# Side-chain swaps in a minibinder against a DUF4177 protein

The target is a DUF4177 domain-containing protein from Actinomycetes.

Target sequence: MEAAIFKYEFATVEWLWDQETIRVNMVGGNERRFSGSYDRLVAVLSELGDQGWDVATCAATGNWLFWTLRRQH

Starting binder sequence: SIKLVEKINMTKEEAEEFIETVRELGKKGIIEIESQSLLEGPGKGEDSIVAIFVAIVRFEGRRYYLLVPIKKSKTAVLFILELSN

Backbone model:
Amino acid sequence: MEAAIFKYEFATVEWLWDQETIRVNMVGGNERRFSGSYDRLVAVLSELGDQGWDVATCAATGNWLFWTLRRQH
Amino acid sequence: SIKLVEKINMTKEEAEEFIETVRELGKKGIIEIESQSLLEGPGKGEDSIVAIFVAIVRFEGRRYYLLVPIKKSKTAVLFILELSN
Repeated sequence: MEAAIFKYEFATVEWLWDQETIRVNMVGGNERRFSGSYDRLVAVLSELGDQGWDVATCAATGNWLFWTLRRQH
Repeated sequence: SIKLVEKINMTKEEAEEFIETVRELGKKGIIEIESQSLLEGPGKGEDSIVAIFVAIVRFEGRRYYLLVPIKKSKTAVLFILELSN
């Protein structure tokens, strides 16, 4: 019996806001880094959104914001 | 998707009123708050971020990410990003 299986891929976005550092990580890729504050962060998230990424979860602690993103194959 | 739908420049006082309103609407059940956090940091210069409010909320079947950085200069920005369900 064969069924259609939807698979997800995952990525992370981190913003260390007191260091103005944005880090994007995807499975199988090198870490991408961006320098900037919240306008750069929103642009990065929007670009990922245009590529089909969505926010699965987020966390916030200290000087650090963290997103887990997912996208269907 | 992740889509910026609003960017509103505001004062620190307006940002604090917005945060309180979000919390009140959550208590009344008008919105559903999936998560929220208010982070504070020391900040050094006037352009330093000294507080950030973040939340994921649901309203009328849509899911939103709210991001509200507040600067030492007492200015703030409200970003509203619409997420996928």

All structures and binding effects described here come from computation rather than measurement.

## S37M/P69D

The first variant, S37M/P69D, is expected to be a much weaker binder than the start. Binder Ser37 only grazes target Ala60, while Pro69 rests against target Tyr38. The variant has no reliable pose. A charge beside that aromatic ring may be costly, but either swap could be responsible.

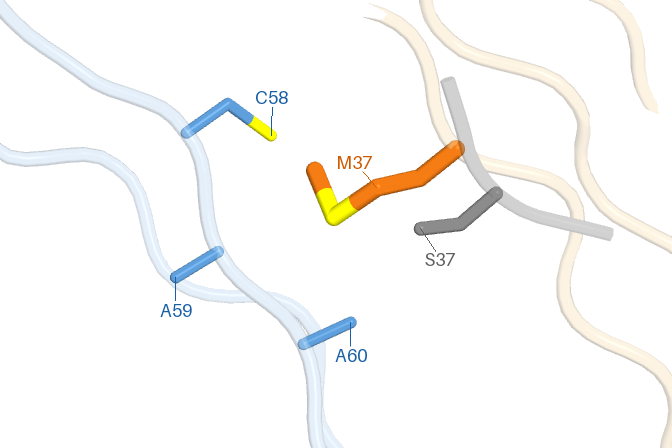
S37M beside target Cys58, Ala59 and Ala60, with the old side chain gray, the new one orange and target residues blue. The close-ups each come from a single predicted structure, whose polar contacts are dashed; a bond that most other predictions lack is treated as absent in the text.

## I52F

I52F is predicted to destabilize the complex severely. Ile52, on the binder's third strand, nestles against target Trp15, Trp17 and Leu65. Phenylalanine is also hydrophobic, yet no convincing arrangement emerges, suggesting that its ring is too bulky here.

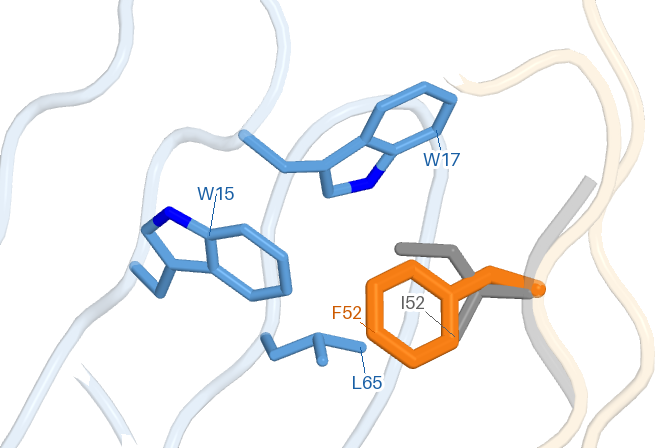
I52F, overlaid on the parent's pose, with target Trp15, Trp17 and Leu65.

## L39D/P69F

L39D/P69F comes out far behind in the prediction. Binder Leu39 ordinarily touches target Trp17, Ala60 and Thr61, and Pro69 meets target Tyr38. The variant cannot be placed confidently; lost hydrophobic packing at 39 and crowding at 69 are both plausible causes.

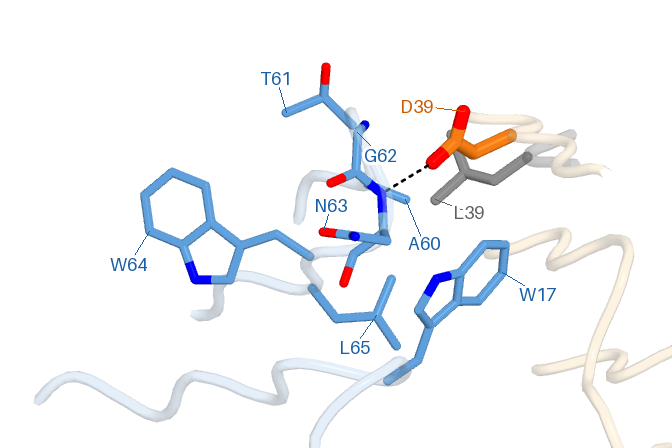
L39D near target Trp17, Ala60 and Thr61.

## P69V

P69V is expected to help, and the variant becomes the parent sequence. Like proline, valine contacts target Tyr38. Elsewhere, binder Val54 loses its packing with target Leu65, as does binder Lys71 with Tyr38, so contacts do not explain the gain. A beta-branched residue may simply suit the binder's fourth strand better than proline.

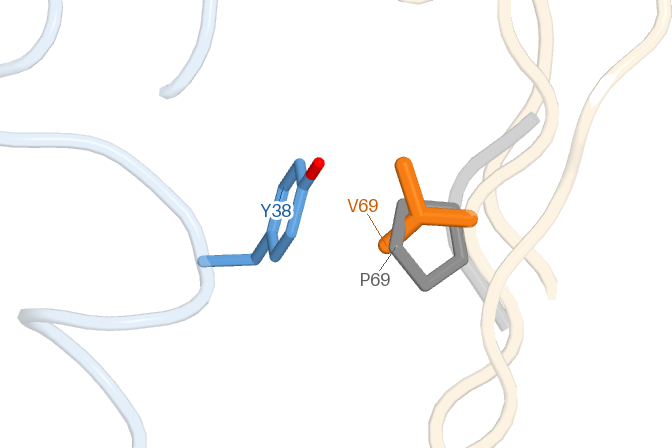
P69V beside target Tyr38.

## I2Y/L67M

A much weaker binder is predicted for I2Y/L67M. Ile2, on the binder's first strand, fits among target Leu45, Gly49, Trp53, Asp54 and Val55, whereas Leu67 just brushes target Leu41 and Val42. Tyrosine may overfill the site around position 2, though the uncertain pose and the second swap leave this open.

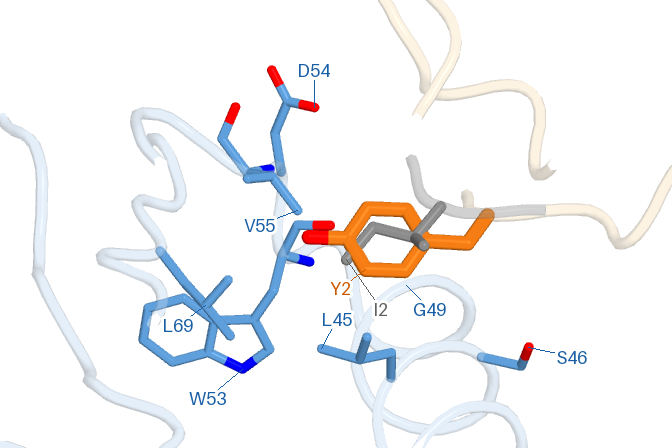
I2Y among target Leu45, Gly49, Trp53, Asp54 and Val55.

## I49Q/Y65F

I49Q/Y65F comes out about level in the prediction and is not kept. In a binder loop, Ile49 touches target Trp15 and Trp17; glutamine touches Trp17 and Tyr38 instead. Binder Phe65 preserves tyrosine's packing against target Cys58 and Trp67 but, lacking the hydroxyl, gives up the hydrogen bond to Trp67. Restored packing by binder Val54 and Lys71 may offset these losses.

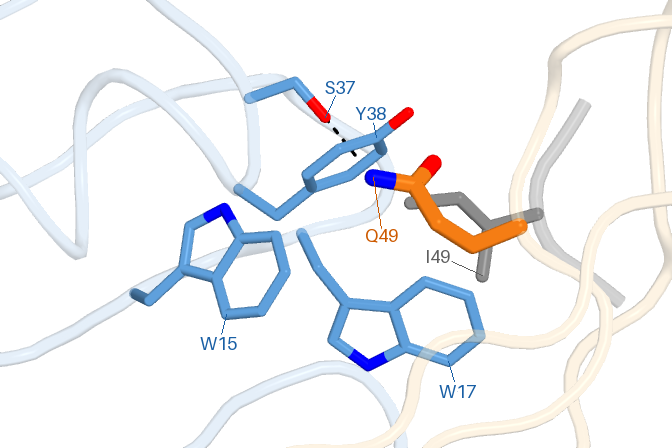
I49Q with target Trp15, Trp17, Ser37 and Tyr38.

## P42E

P42E is expected to hurt binding. Neither residue makes a lasting target contact from this binder loop. Elsewhere, binder Ile56 leaves target Cys58 while Val54 regains target Leu65. Proline restricts backbone motion, so its removal may act indirectly through the loop's shape.

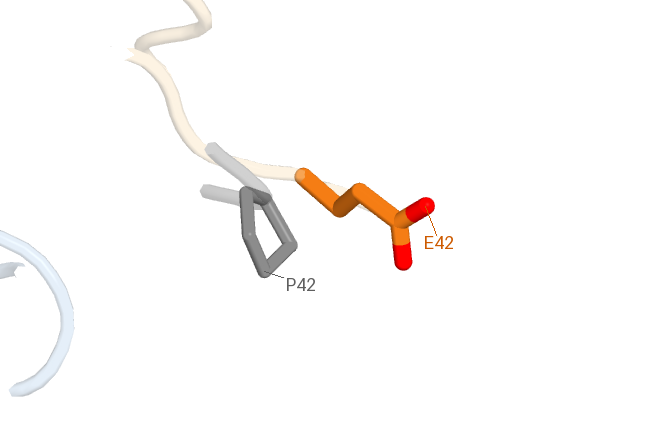
P42E, with no target residue near enough to draw.

## S1E/I2R

With S1E/I2R, the complex is predicted to be greatly destabilized, and no dependable pose remains. Binder Ser1 only skims target Gly49, Trp53 and Asp54, so suspicion falls on position 2, where arginine would bring a charge toward target Leu45 and Val55. Neither swap is tested alone.

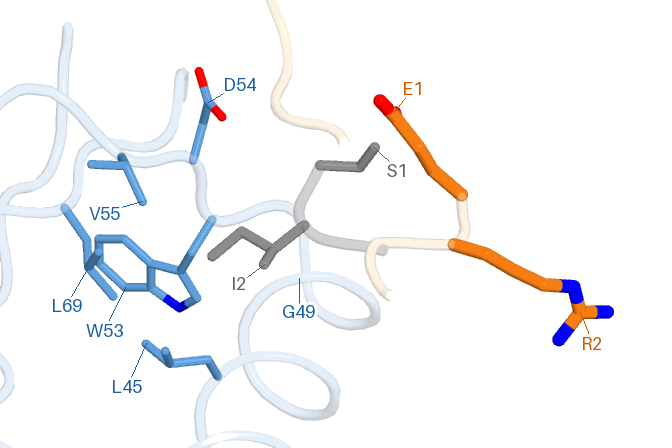
S1E/I2R, overlaid on the parent's pose, near target Leu45, Trp53, Asp54 and Val55.

## I49L/Y65R

I49L/Y65R falls far behind the parent sequence in the prediction. At stake are binder Ile49's contacts with target Trp15 and Trp17, and Tyr65's with target Cys58 and Trp67. The new contacts cannot be modelled reliably. Leucine is the milder change, so a long, charged arginine on this nonpolar surface seems the likelier problem.

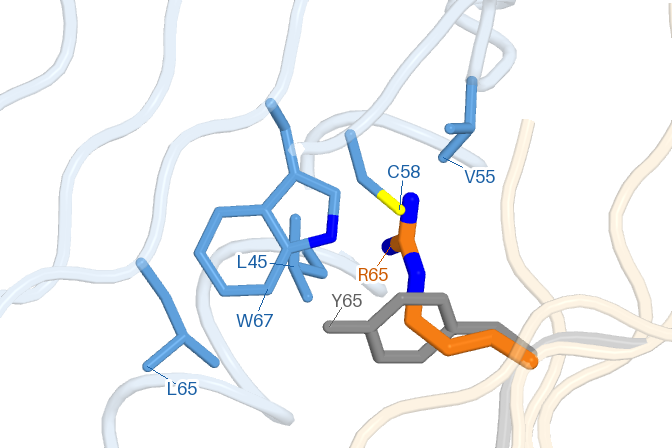
Y65R, overlaid on the parent's pose, near target Cys58, Leu65 and Trp67.

## S35T/S84A

S35T/S84A is predicted to stabilize the complex, and both swaps join P69V in the parent sequence. Binder Thr35, like serine, hardly reaches target Cys58. Near the binder's C-terminus, Ala84 still leans on target Asp54, but the backbone hydrogen bond to that residue now comes from binder Ser1, and Ile2 loses its contact there. Binder Val54 regains target Leu65. Threonine's preference for strands may contribute, although neither swap can be credited separately.

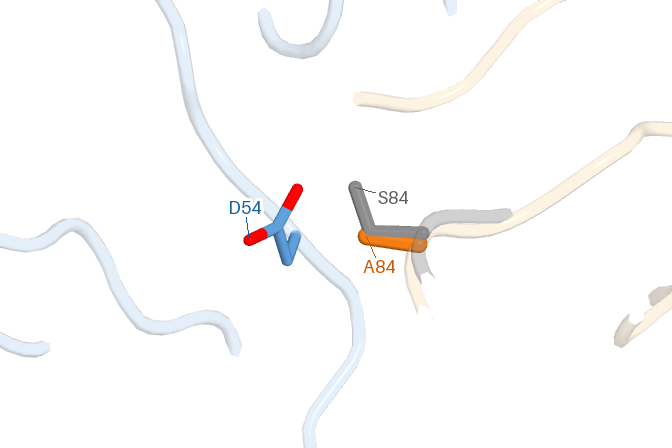
S84A beside target Asp54.

## I52A/R63G

I52A/R63G is expected to hurt badly, and the binder's placement becomes uncertain. Alanine removes most of the side chain that meets target Trp15 and Trp17. Glycine eliminates the arginine that hydrogen-bonds to the backbone of target Val55 and Ala56. Any relief of repulsion from nearby target Arg70 apparently cannot compensate.

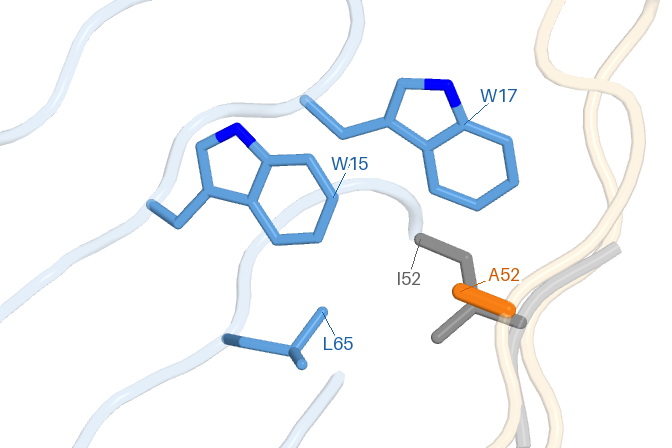
I52A with target Trp15, Trp17 and Leu65.

## L39N/L66A

The L39N/L66A variant is expected to be a far weaker binder. Binder Asn39 keeps leucine's contacts with target Ala60 and Thr61 and even adds a hydrogen bond to the backbone of target Gly62. That bond may not repay the cost of stripping water from an amide. Binder position 66 has no steady target contact before or after, but shortening it could weaken the binder's fold.

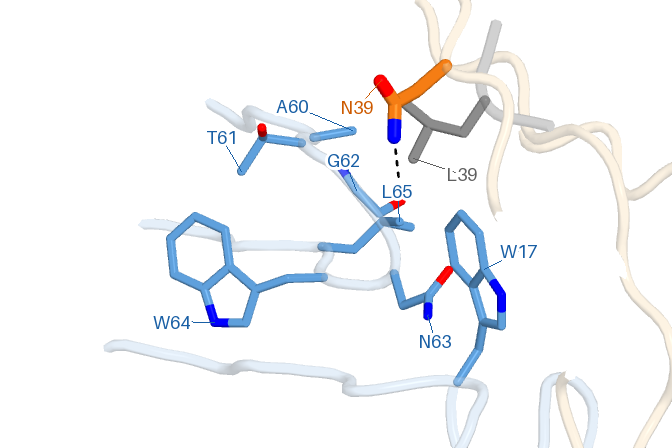
L39N near target Ala60, Thr61 and Gly62.

## E60K/Y65G

Predicted binding is essentially unchanged by E60K/Y65G, so the parent sequence stays. Binder loop position 60 does not engage the target with either charge. Gly65 gives up tyrosine's contacts with target Cys58 and Trp67, but binder Val54 now reaches both, perhaps covering for the missing ring.

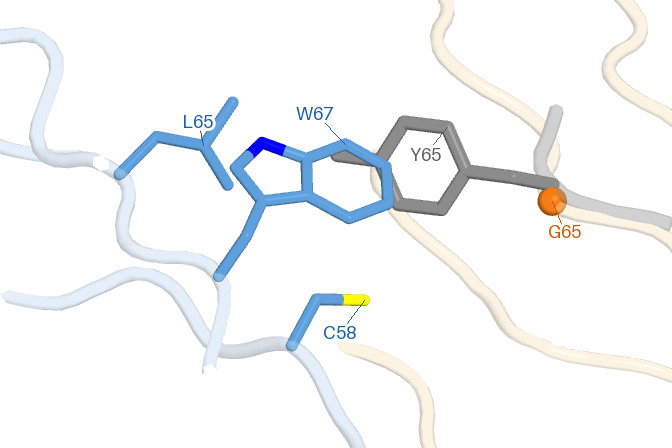
Y65G with target Cys58, Leu65 and Trp67.

## G41R/Y65Q

G41R/Y65Q comes out ahead in the prediction, and both swaps are carried forward. On the binder's second strand, Gly41 scarcely meets target Trp17, whereas arginine lies against both Trp17 and Gly62. Its long chain and flat, charged tip generally pair well with tryptophan.

Binder Gln65 retains the packing and hydrogen bond with target Trp67, while binder Val54 takes over contact with target Cys58. Binder Ile49 also regains target Tyr38. The added coverage of Trp17 is an attractive explanation, but the gain belongs to the pair.

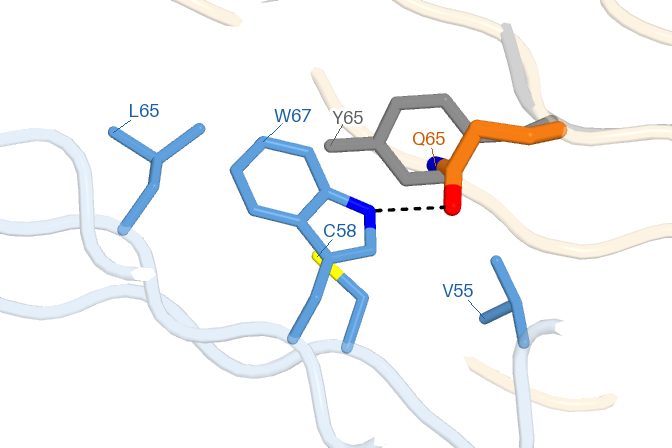
Y65Q with target Val55, Cys58, Leu65 and Trp67.

## R41N/L67V

R41N/L67V is predicted to destabilize the complex sharply. Binder Asn41 still touches target Trp17 but no longer Gly62, and Val67 loses leucine's faint contact with target Leu41 and Val42. Target Tyr38 also loses packing from binder Ile49 and its hydrogen bond to binder Lys71. The shorter side chains may together loosen the fit.

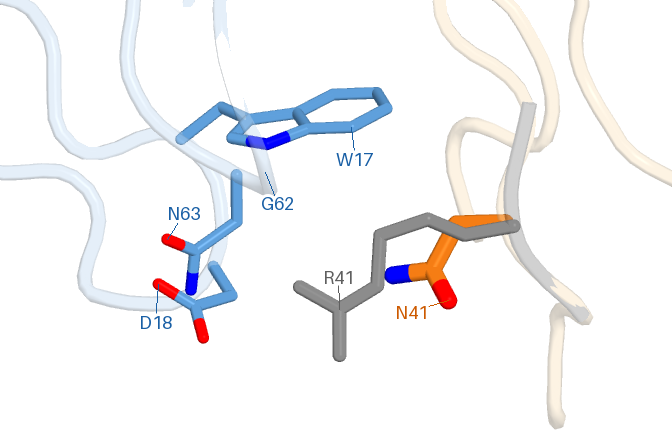
R41N near target Trp17, Asp18, Gly62 and Asn63.

## L67D

A weaker binder is expected from L67D. Where leucine lightly touches target Leu41 and Val42, aspartate contacts target Tyr38 and hydrogen-bonds to it. However, binder Lys71 loses its own bond to Tyr38, and Ile49 parts from target Trp15 and Tyr38. Despite some new packing elsewhere, the charge seems to disrupt more than it adds.

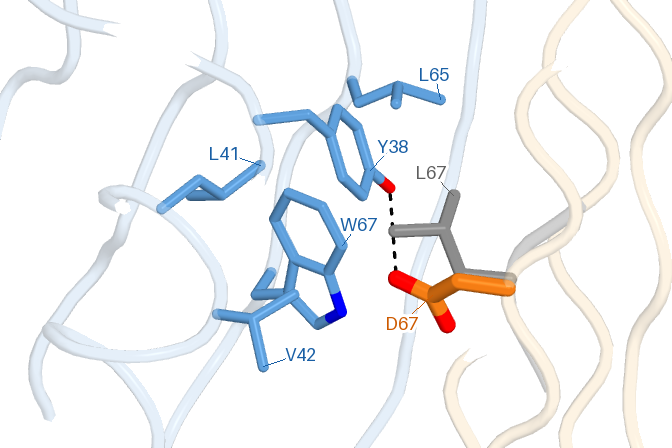
L67D near target Tyr38, Leu41 and Val42.

## L39R

L39R lands far behind in the prediction. Binder Arg39 keeps contact with target Ala60 but loses Thr61, while binder Ser37 and Ile56 gain packing. These modest shifts hardly explain so large a drop. Since variants carrying aspartate or asparagine here also fare poorly, the site probably prefers a nonpolar side chain.

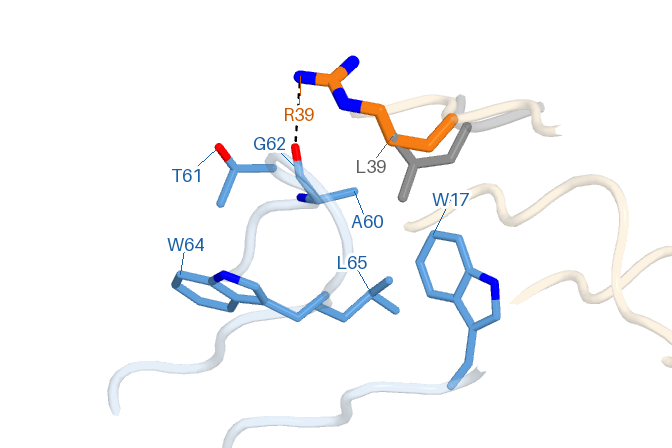
L39R near target Trp17, Ala60 and Thr61.

## The resulting design: S35T/G41R/Y65Q/P69V/S84A

The best design overall carries S35T/G41R/Y65Q/P69V/S84A and is expected to be a much stronger binder than the start, with a confidently modelled interface.

Final binder sequence: SIKLVEKINMTKEEAEEFIETVRELGKKGIIEIETQSLLERPGKGEDSIVAIFVAIVRFEGRRYQLLVVIKKSKTAVLFILELAN

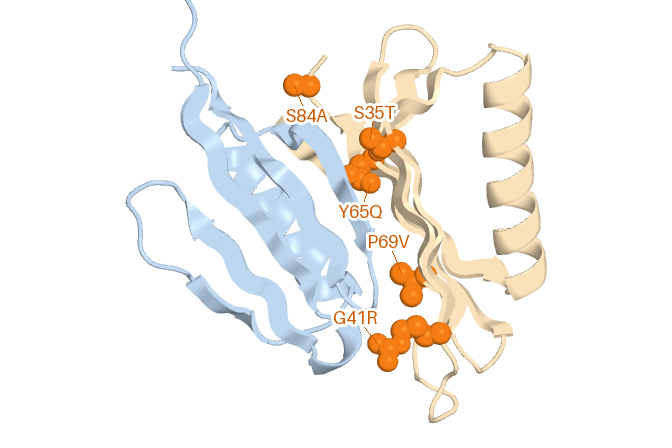
The whole final complex, with the target pale blue, the binder pale orange and side chains that differ from the start as orange spheres.

## What this target wants from a binder

The predictions favor a sheet of closely fitted hydrophobic side chains. Binder Ile2 sits by target Leu45 and Val55, Leu39 on target Ala60 and Thr61, and Ile49 and Ile52 against target Trp15 and Trp17. Binder Val69, Val77 and Phe79 gather around target Tyr38. Single swaps most directly support leucine at 39, isoleucine at 52 and valine at 69.

Around this core, the favored model uses long polar side chains. Binder Arg41 covers target Trp17, Lys71 bonds to target Tyr38, and Arg63 bonds to the target backbone and Asp54. Binder Lys3 and Lys7 form salt bridges with target Asp50 and Asp39, respectively. Binder position 65 need not be aromatic, as glutamine also engages target Trp67.

The predictions argue against phenylalanine at binder position 52, arginine at 39, aspartate at 67 and glutamate in place of Pro42. Paired swaps also warn, less conclusively, against large or charged replacements at 2 and 69, other polar residues at 39, arginine at 65, and shortening Ile52 and Arg63. An extra hydrogen bond is no guarantee of better predicted binding when it costs a hydrophobic side chain.